# Antibody substitutions against an archaeal winged helix-turn-helix protein

The antibody Fv covers a patch of β-strands and neighboring loops on an archaeal winged helix-turn-helix domain-containing protein, where exposed hydrophobic side chains lie among acidic and basic ones. Every structure and effect on binding described here comes from computation, not experiment.

Target sequence: MGQAEVVNFLKKCEKPVTRKEIADGLNWDPIRVSRLLKDLLKGKDIDFIEHQRDEASKLVGYVLLRRTRFFFLVEGYGD

Starting Fv: VH: EVQLVQSGGDLVQPGGSLRLSCAVSGFKVKKRAMTWVRQAPGRGLEWVSLIFPLGVTYYADSVKGRFTISRDNSKNTLYLQMNSLRVEDTAVYYCARIPRFRGSDGKHAYWGQGTLVTVSS VL: DIQMTQSPSALSASVGDRVTITCQASQDIDSYLNWYQQKPGKAPKLLIYDASSLQTGVPSRFSGGGSGTDFTFTISSLQPEDIATYYCHQTYSLPLTFGQGTKVELK

Structure prediction before any mutation:
Amino acid sequence: MGQAEVVNFLKKCEKPVTRKEIADGLNWDPIRVSRLLKDLLKGKDIDFIEHQRDEASKLVGYVLLRRTRFFFLVEGYGD
Amino acid sequence: EVQLVQSGGDLVQPGGSLRLSCAVSGFKVKKRAMTWVRQAPGRGLEWVSLIFPLGVTYYADSVKGRFTISRDNSKNTLYLQMNSLRVEDTAVYYCARIPRFRGSDGKHAYWGQGTLVTVSS
Amino acid sequence: DIQMTQSPSALSASVGDRVTITCQASQDIDSYLNWYQQKPGKAPKLLIYDASSLQTGVPSRFSGGGSGTDFTFTISSLQPEDIATYYCHQTYSLPLTFGQGTKVELK
Repeated sequence: MGQAEVVNFLKKCEKPVTRKEIADGLNWDPIRVSRLLKDLLKGKDIDFIEHQRDEASKLVGYVLLRRTRFFFLVEGYGD
Repeated sequence: EVQLVQSGGDLVQPGGSLRLSCAVSGFKVKKRAMTWVRQAPGRGLEWVSLIFPLGVTYYADSVKGRFTISRDNSKNTLYLQMNSLRVEDTAVYYCARIPRFRGSDGKHAYWGQGTLVTVSS
Repeated sequence: DIQMTQSPSALSASVGDRVTITCQASQDIDSYLNWYQQKPGKAPKLLIYDASSLQTGVPSRFSGGGSGTDFTFTISSLQPEDIATYYCHQTYSLPLTFGQGTKVELK
């Protein structure tokens, strides 16, 4: 429940995005988004790339405290 | 048949500029993450830059602000614009599609033949 | 940055020997690890992706294993054409770092 909404959100993104950005964009509880991302990763519908703290902070526009995962649809999703 | 055909290598002076090209056939560069990797003479492999299908770009710290990865989707060609070149940029440069992510289309790996860039006074 | 440490840096072995190379990541990278073979003057060739998956057309004497921080690459019976430098490469975290390489030579 809710996986389709996360996928549709990611389809509209022009770049990889963090869990927080997904949660904020859907106006959902971050815990719910975390569970959905775990399921989507297991199903191989999405993937992520990690950024080190400083680069991740530049990408989101505010200070992050640690390395952070950025999520995206797998290459060729829906082909 | 997949081919990545590179061109644009040269001998340049420090502070100079050069544009490397990687003409691709067999898949659309627009639809795949593409990378540049370099290898200094007698040295190991070093990742340089990455462009995602959506056009977002990433760079190694050693080249950030000086190098620009780009592509021309109508020509199916990947580029590396190198500015403010330094002696330590001397290397063979490879364009590549490499496996990056678990469980995705990761079995596809293709490399160009490499092109030498020499930066020397 | 994730450091990728290969061991050994170089080795000599005879045809038919079992060869093992290790790669250690400075942080957990799950299975986001590839193994490449590179011969002089040539581009790297992918042998193993996703830590243990054999690339199409690669002989079955090559294998990979491990997850997290500790990975192994094995040639079960070294052949003359396997003389090359081998690199591990992590794709979990930017920057996408390579190991320093392992040069494999004939005894």

Binder residues are labeled HC (heavy chain) or LC (light chain), and unlabeled residues belong to the target. Numbering is sequential along each chain. Each trial starts from the incumbent, the best design so far.

## Trial 1: HC A33T, HC F101M, LC Y92H

The backbone of HC Ala33 hydrogen-bonds to Glu75, and HC Phe101 rests on Asp47, Ile49 and Phe72. LC Tyr92 lies against Phe48 and Glu50, with hydrogen bonds to the Glu50 backbone and Arg69.

Computed binding goes down sharply. No reliable pose emerges, so the loss cannot be traced to any one substitution.

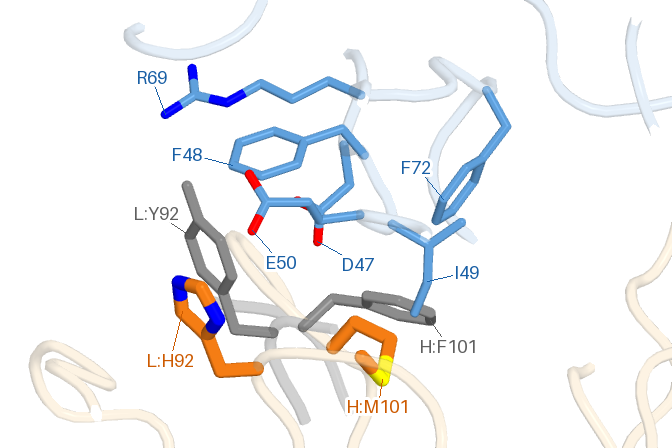
LC Y92H and HC F101M near Phe48, Ile49, Glu50 and Phe72, with old side chains gray, new ones orange and target residues blue. In every panel, a dashed line is a polar contact in that particular model; the discussion ignores those that don't recur across predictions.

## Trial 2: HC R32S, HC P53G, LC S93T

HC Arg32 and HC Pro53 graze Glu75, while LC Ser93 in CDR-L3 hydrogen-bonds to Glu50 and Gln52.

The variant scores far below the incumbent, and its placement is uncertain. Threonine's extra methyl might crowd a polar site, or glycine might loosen CDR-H2.

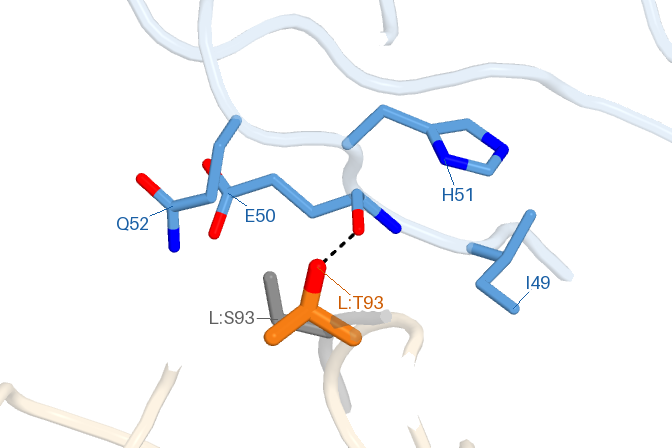
LC S93T beside Glu50 and Gln52.

## Trial 3: LC Y92R

LC Tyr92 in CDR-L3 lies against Phe48 and Glu50, pairs backbones with Glu50 and hydrogen-bonds to Arg69.

Arginine is predicted to improve binding and joins the incumbent. It keeps the packing and forms a salt bridge with Glu50, which probably outweighs the lost hydrogen bonds and the like charge of nearby Arg67. In CDR-L1, LC Gln27 switches a hydrogen bond from Glu50 to Gln52, the LC Asp28 backbone gains one to Arg67, and LC Tyr32 loses one to Asp47.

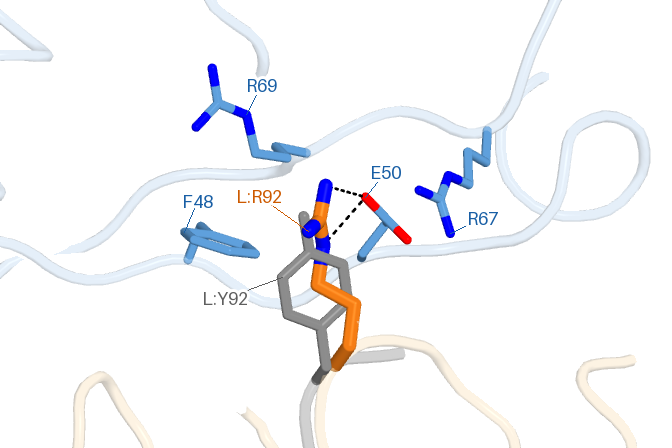
LC Y92R among Phe48, Glu50, Arg67 and Arg69.

## Trial 4: HC Y58G, LC S93P, LC L94N

HC Tyr58 covers Ile49 and His51. LC Ser93 hydrogen-bonds to Glu50 and Gln52, and LC Leu94 touches Ile49 and pairs backbones with Glu50.

This design is predicted to bind much more weakly and has no dependable pose. Stripping hydrophobic cover from Ile49 could contribute, as could a proline constraining CDR-L3.

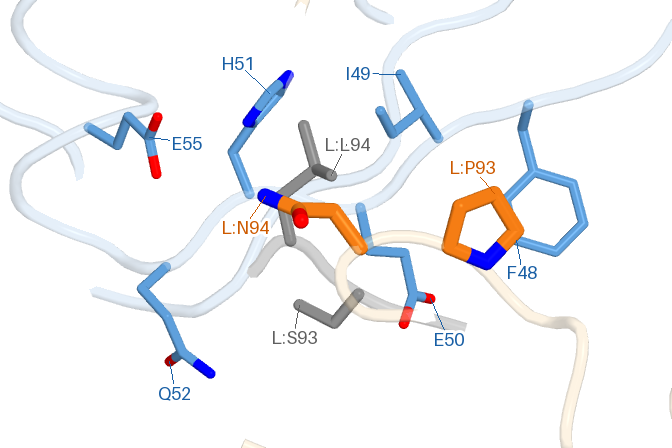
LC S93P and LC L94N along Ile49, Glu50, His51 and Gln52.

## Trial 5: HC P53A, HC L54G, HC R102K

HC Leu54 in CDR-H2 leans on Glu14 and Lys15. HC Pro53 only brushes Glu75, as HC Arg102 does Lys44 and Asp47.

The set is computed to be unfavorable. Glycine hardly reaches Glu14, neither alanine nor lysine holds a contact, and HC Asp105 now sits near the similarly charged Glu75. Lost packing and added repulsion are plausible causes.

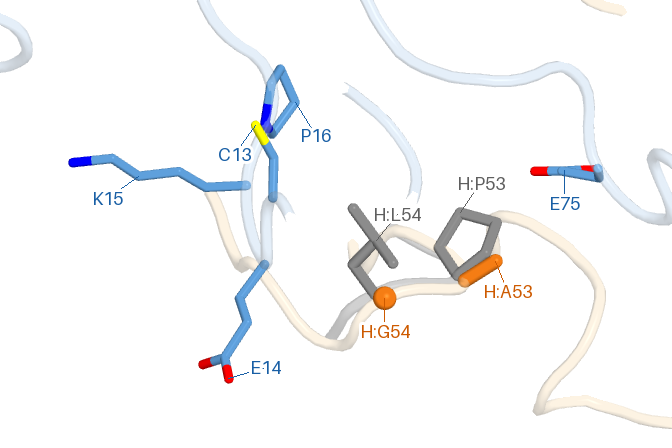
HC L54G and HC P53A near Glu14, Lys15 and Glu75.

## Trial 6: HC V56H, HC Y58K, LC Y32L

HC Val56 contacts Lys15, HC Tyr58 covers Ile49 and His51, and LC Tyr32 meets Phe48.

The substitutions are predicted to impair binding severely. Removing aromatic packing from both chains may be responsible, but there is no trustworthy structure to check.

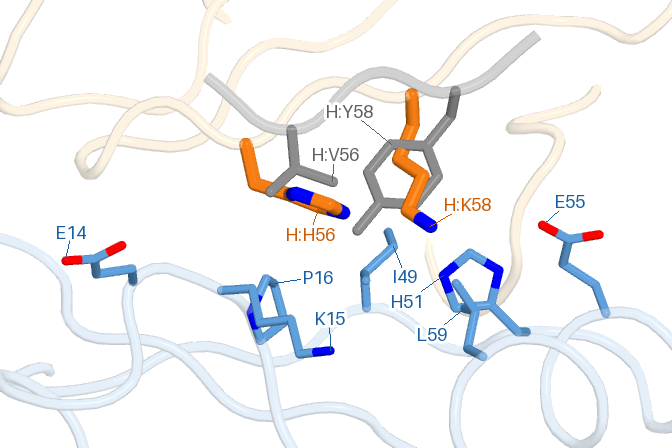
HC V56H and HC Y58K near Lys15, Ile49 and His51.

## Trial 7: LC I29V, LC S53N, LC R92Y

LC Ile29 and LC Ser53 make no lasting target contact, whereas LC Arg92 forms the salt bridge with Glu50.

Computed binding goes down. Tyrosine recovers its earlier hydrogen bonds, and the other new residues stay off the target. Together with trial 3, this points to the missing salt bridge.

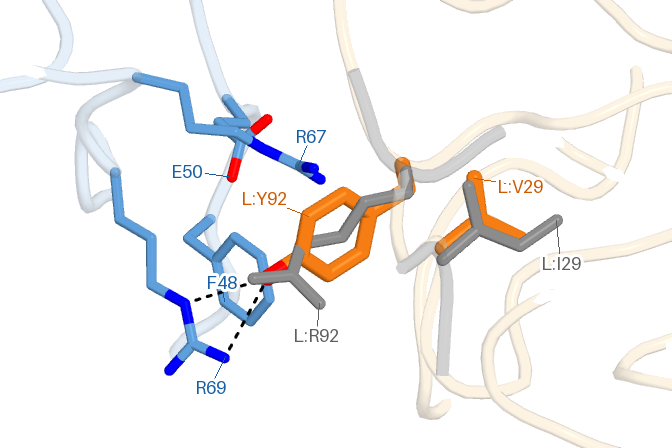
LC R92Y and LC I29V, with Phe48, Glu50, Arg67 and Arg69.

## Trial 8: HC F52Y, LC S93H, LC L94Y

HC Phe52 sits on Pro16 and Phe72. LC Ser93 and LC Leu94 run along the target strand, both hydrogen-bonding to Glu50.

The design scores far below the incumbent and cannot be placed with confidence. Every replacement is larger than the original, so crowding is possible.

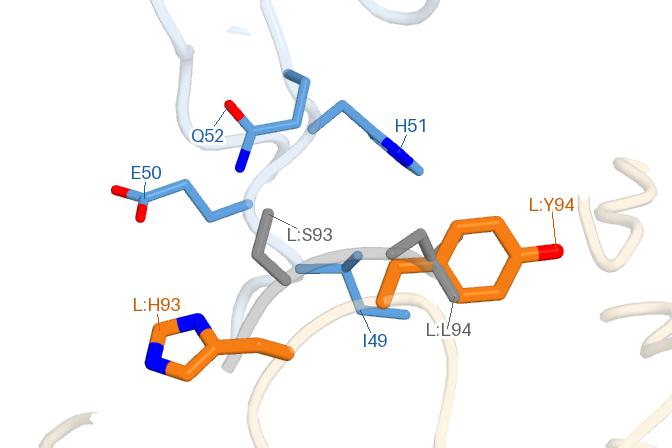
LC S93H and LC L94Y beside Ile49, Glu50, His51 and Gln52.

## Trial 9: HC R32Y, HC H108N, LC L94M

HC Arg32 skims Glu75, and HC His108 has no stable target contact. LC Leu94 touches Ile49 and pairs backbones with Glu50.

The variant is predicted to bind more tightly, and all three substitutions carry forward. Methionine keeps the backbone pairing and reaches His51 as well as Ile49, although LC Ser93 loses its bond to the Glu50 backbone. A flexible hydrophobic chain may suit this strand, but the HC changes, both off the target, could also contribute.

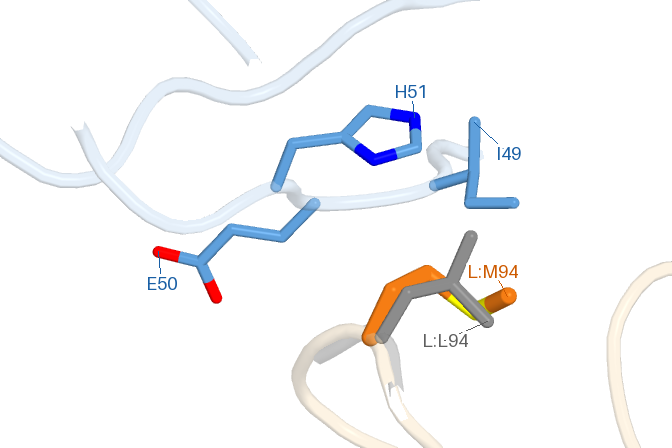
LC L94M against Ile49, Glu50 and His51.

## Trial 10: HC G103R

HC Gly103 in CDR-H3 makes glancing contact with Lys44, Asp47 and Val74.

Arginine is computed to be unfavorable. It merely grazes Val74, and the HC Phe101 backbone loses a hydrogen bond to Asp47. In this background, the long side chain seems to disturb the loop for little return.

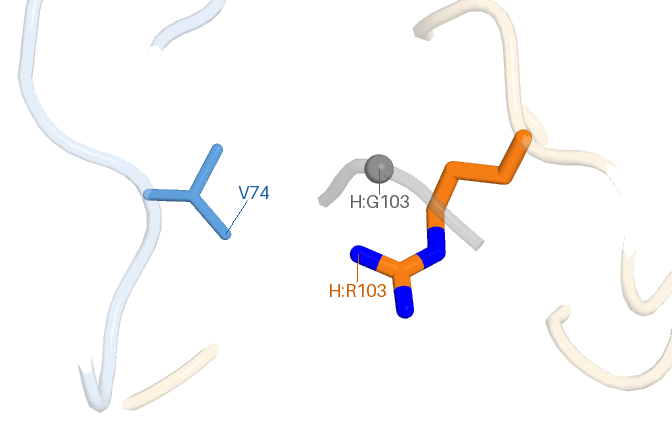
HC G103R near Val74, with the old binder overlaid on the new pose.

## Trial 11: HC R100Y, HC G103F, LC Y32W

In the incumbent, HC Arg100 forms a salt bridge with Asp47 and hydrogen-bonds to the Phe48 backbone. HC Gly103 skims Lys44, Asp47 and Val74, and LC Tyr32 meets Phe48.

The combination is predicted to bind more weakly. Phenylalanine packs where glycine only skimmed and tryptophan retains Phe48, but HC Tyr100 holds no contact and HC Phe101 loses its backbone bond. The added packing probably cannot repay the lost polar grip on Asp47.

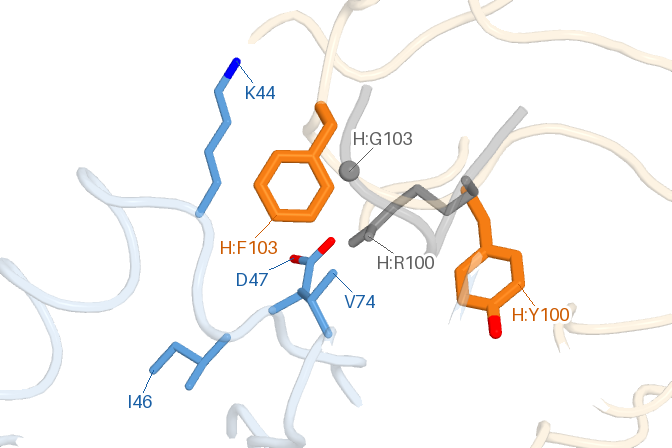
HC G103F and HC R100Y near Lys44, Asp47 and Val74, with the old binder overlaid on the new pose.

## Trial 12: HC S104T, LC R92Y, LC M94L

HC Ser104 brushes Lys44, LC Arg92 pairs its charge with Glu50, and LC Met94 covers Ile49 and His51.

Computed binding goes down steeply. Threonine and leucine keep their predecessors' contacts, while tyrosine trades the salt bridge for hydrogen bonds and HC Tyr58 leaves Ile49. The lost charge pair likely matters, though the contacts do not fully explain so large a drop.

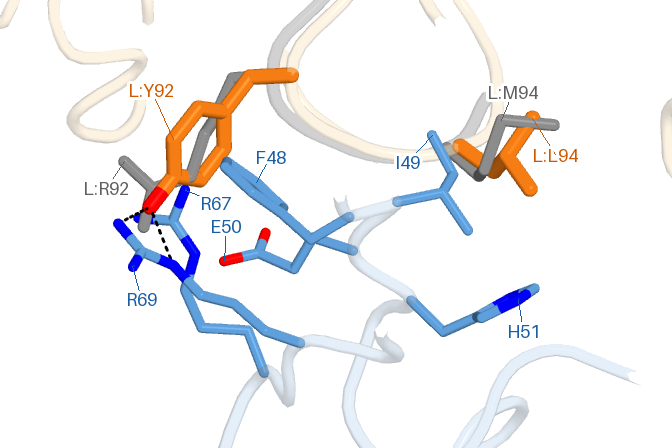
LC R92Y and LC M94L along Phe48, Ile49, Glu50 and His51.

## Trial 13: HC L54Y, LC Y32R, LC S93L

HC Leu54 leans on Glu14 and Lys15, and LC Tyr32 on Phe48. LC Ser93 touches Glu50 and hydrogen-bonds to Gln52.

The result scores far below the incumbent. LC Arg32 gains a salt bridge with Asp47 and LC Leu93 packs broadly, but HC Tyr54 keeps only Glu14. The pose shifts, breaking CDR-H3 hydrogen bonds to Asp47 and Phe48. The new contacts may come at the cost of alignment along the strand.

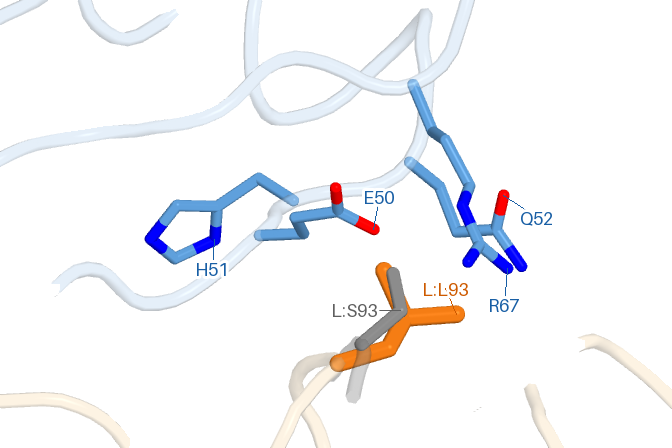
LC S93L among Glu50, His51, Gln52 and Arg67.

## Trial 14: HC Y58L, HC F101Y, LC R92M

HC Tyr58 covers Ile49 and His51. HC Phe101 nestles against Phe48, Ile49 and Phe72, and LC Arg92 bridges to Glu50.

These changes are predicted to impair binding. The pose moves, with HC Tyr101 turning to Lys44, Asp47 and Val74 and hydrogen-bonding to the Lys44 backbone. Leucine retains only His51, and methionine cannot form a salt bridge. The new hydroxyl may draw the ring off the hydrophobic patch, but its effect is not isolated.

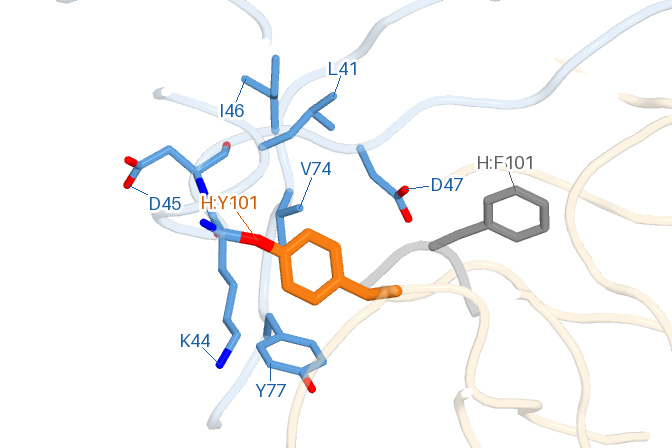
HC F101Y near Lys44, Asp47 and Val74.

## Trial 15: HC F52L, HC L54K, HC G103R

HC Phe52 sits on Pro16, Ile49 and Phe72, and HC Leu54 on Glu14 and Lys15. HC Gly103 lightly touches Lys44, Asp47 and Val74.

Computed binding goes up, making this the incumbent. Leucine preserves the ring's contacts, and lysine hydrogen-bonds to the backbones of Lys11 and Cys13, near a helix end where carbonyls suit a positive charge. HC Pro53 gains packing on Glu75, and HC Val56 on Pro16. HC Arg103, unfavorable alone, now settles on Val74 while HC Phe101 keeps its backbone bond. The CDR-H2 substitutions may either accommodate the arginine or outweigh its cost.

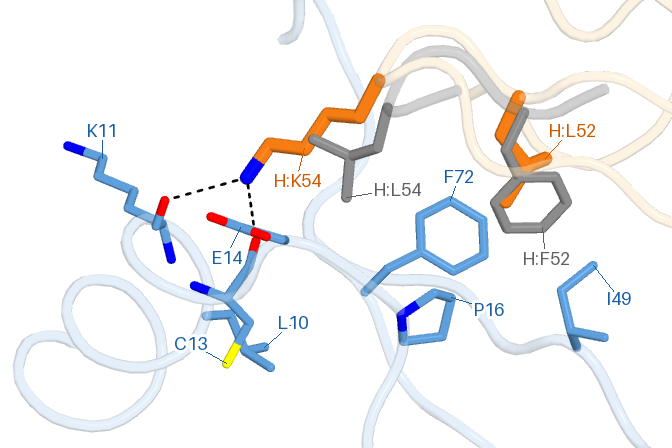
HC F52L and HC L54K near Lys11, Cys13, Pro16, Ile49 and Phe72.

## The resulting design

The best design carries LC Y92R from trial 3, HC R32Y, HC H108N and LC L94M from trial 9, and HC F52L, HC L54K and HC G103R from trial 15. It is predicted to bind far more tightly than the start, with a confidently modelled interface.

Final Fv: VH: EVQLVQSGGDLVQPGGSLRLSCAVSGFKVKKYAMTWVRQAPGRGLEWVSLILPKGVTYYADSVKGRFTISRDNSKNTLYLQMNSLRVEDTAVYYCARIPRFRRSDGKNAYWGQGTLVTVSS VL: DIQMTQSPSALSASVGDRVTITCQASQDIDSYLNWYQQKPGKAPKLLIYDASSLQTGVPSRFSGGGSGTDFTFTISSLQPEDIATYYCHQTRSMPLTFGQGTKVELK

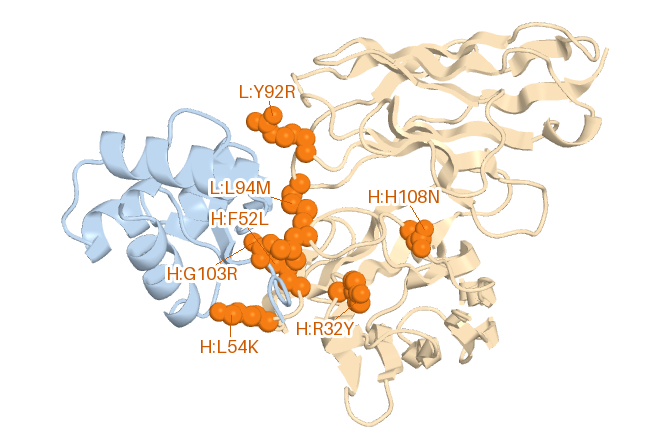
The final complex, with the target pale blue, the binder pale orange and side chains that differ from the start as orange spheres.

## What the target wants from a binder

The predictions favor a binder aligned along the stretch from Asp47 to Gln52, with HC Arg100 facing Asp47 and LC Arg92 facing Glu50. Only the latter is supported by an isolated substitution. A small polar residue at LC 93 and backbone pairing from LC 94 to Glu50 complete this edge.

Around Pro16, Ile49, His51 and Phe72, they favor hydrophobic cover from HC Leu52, HC Tyr58, HC Phe101 and LC Met94, with an aromatic at LC 32 against Phe48. At the rim, HC Lys54 offers a donor to exposed backbone.

They disfavor designs that drop either arginine salt bridge, shrink HC Tyr58, or replace LC Ser93 or HC Phe101, although most of this evidence comes from combined substitutions. Extra bulk is best avoided where it costs CDR-H3 its hydrogen bonds to the strand.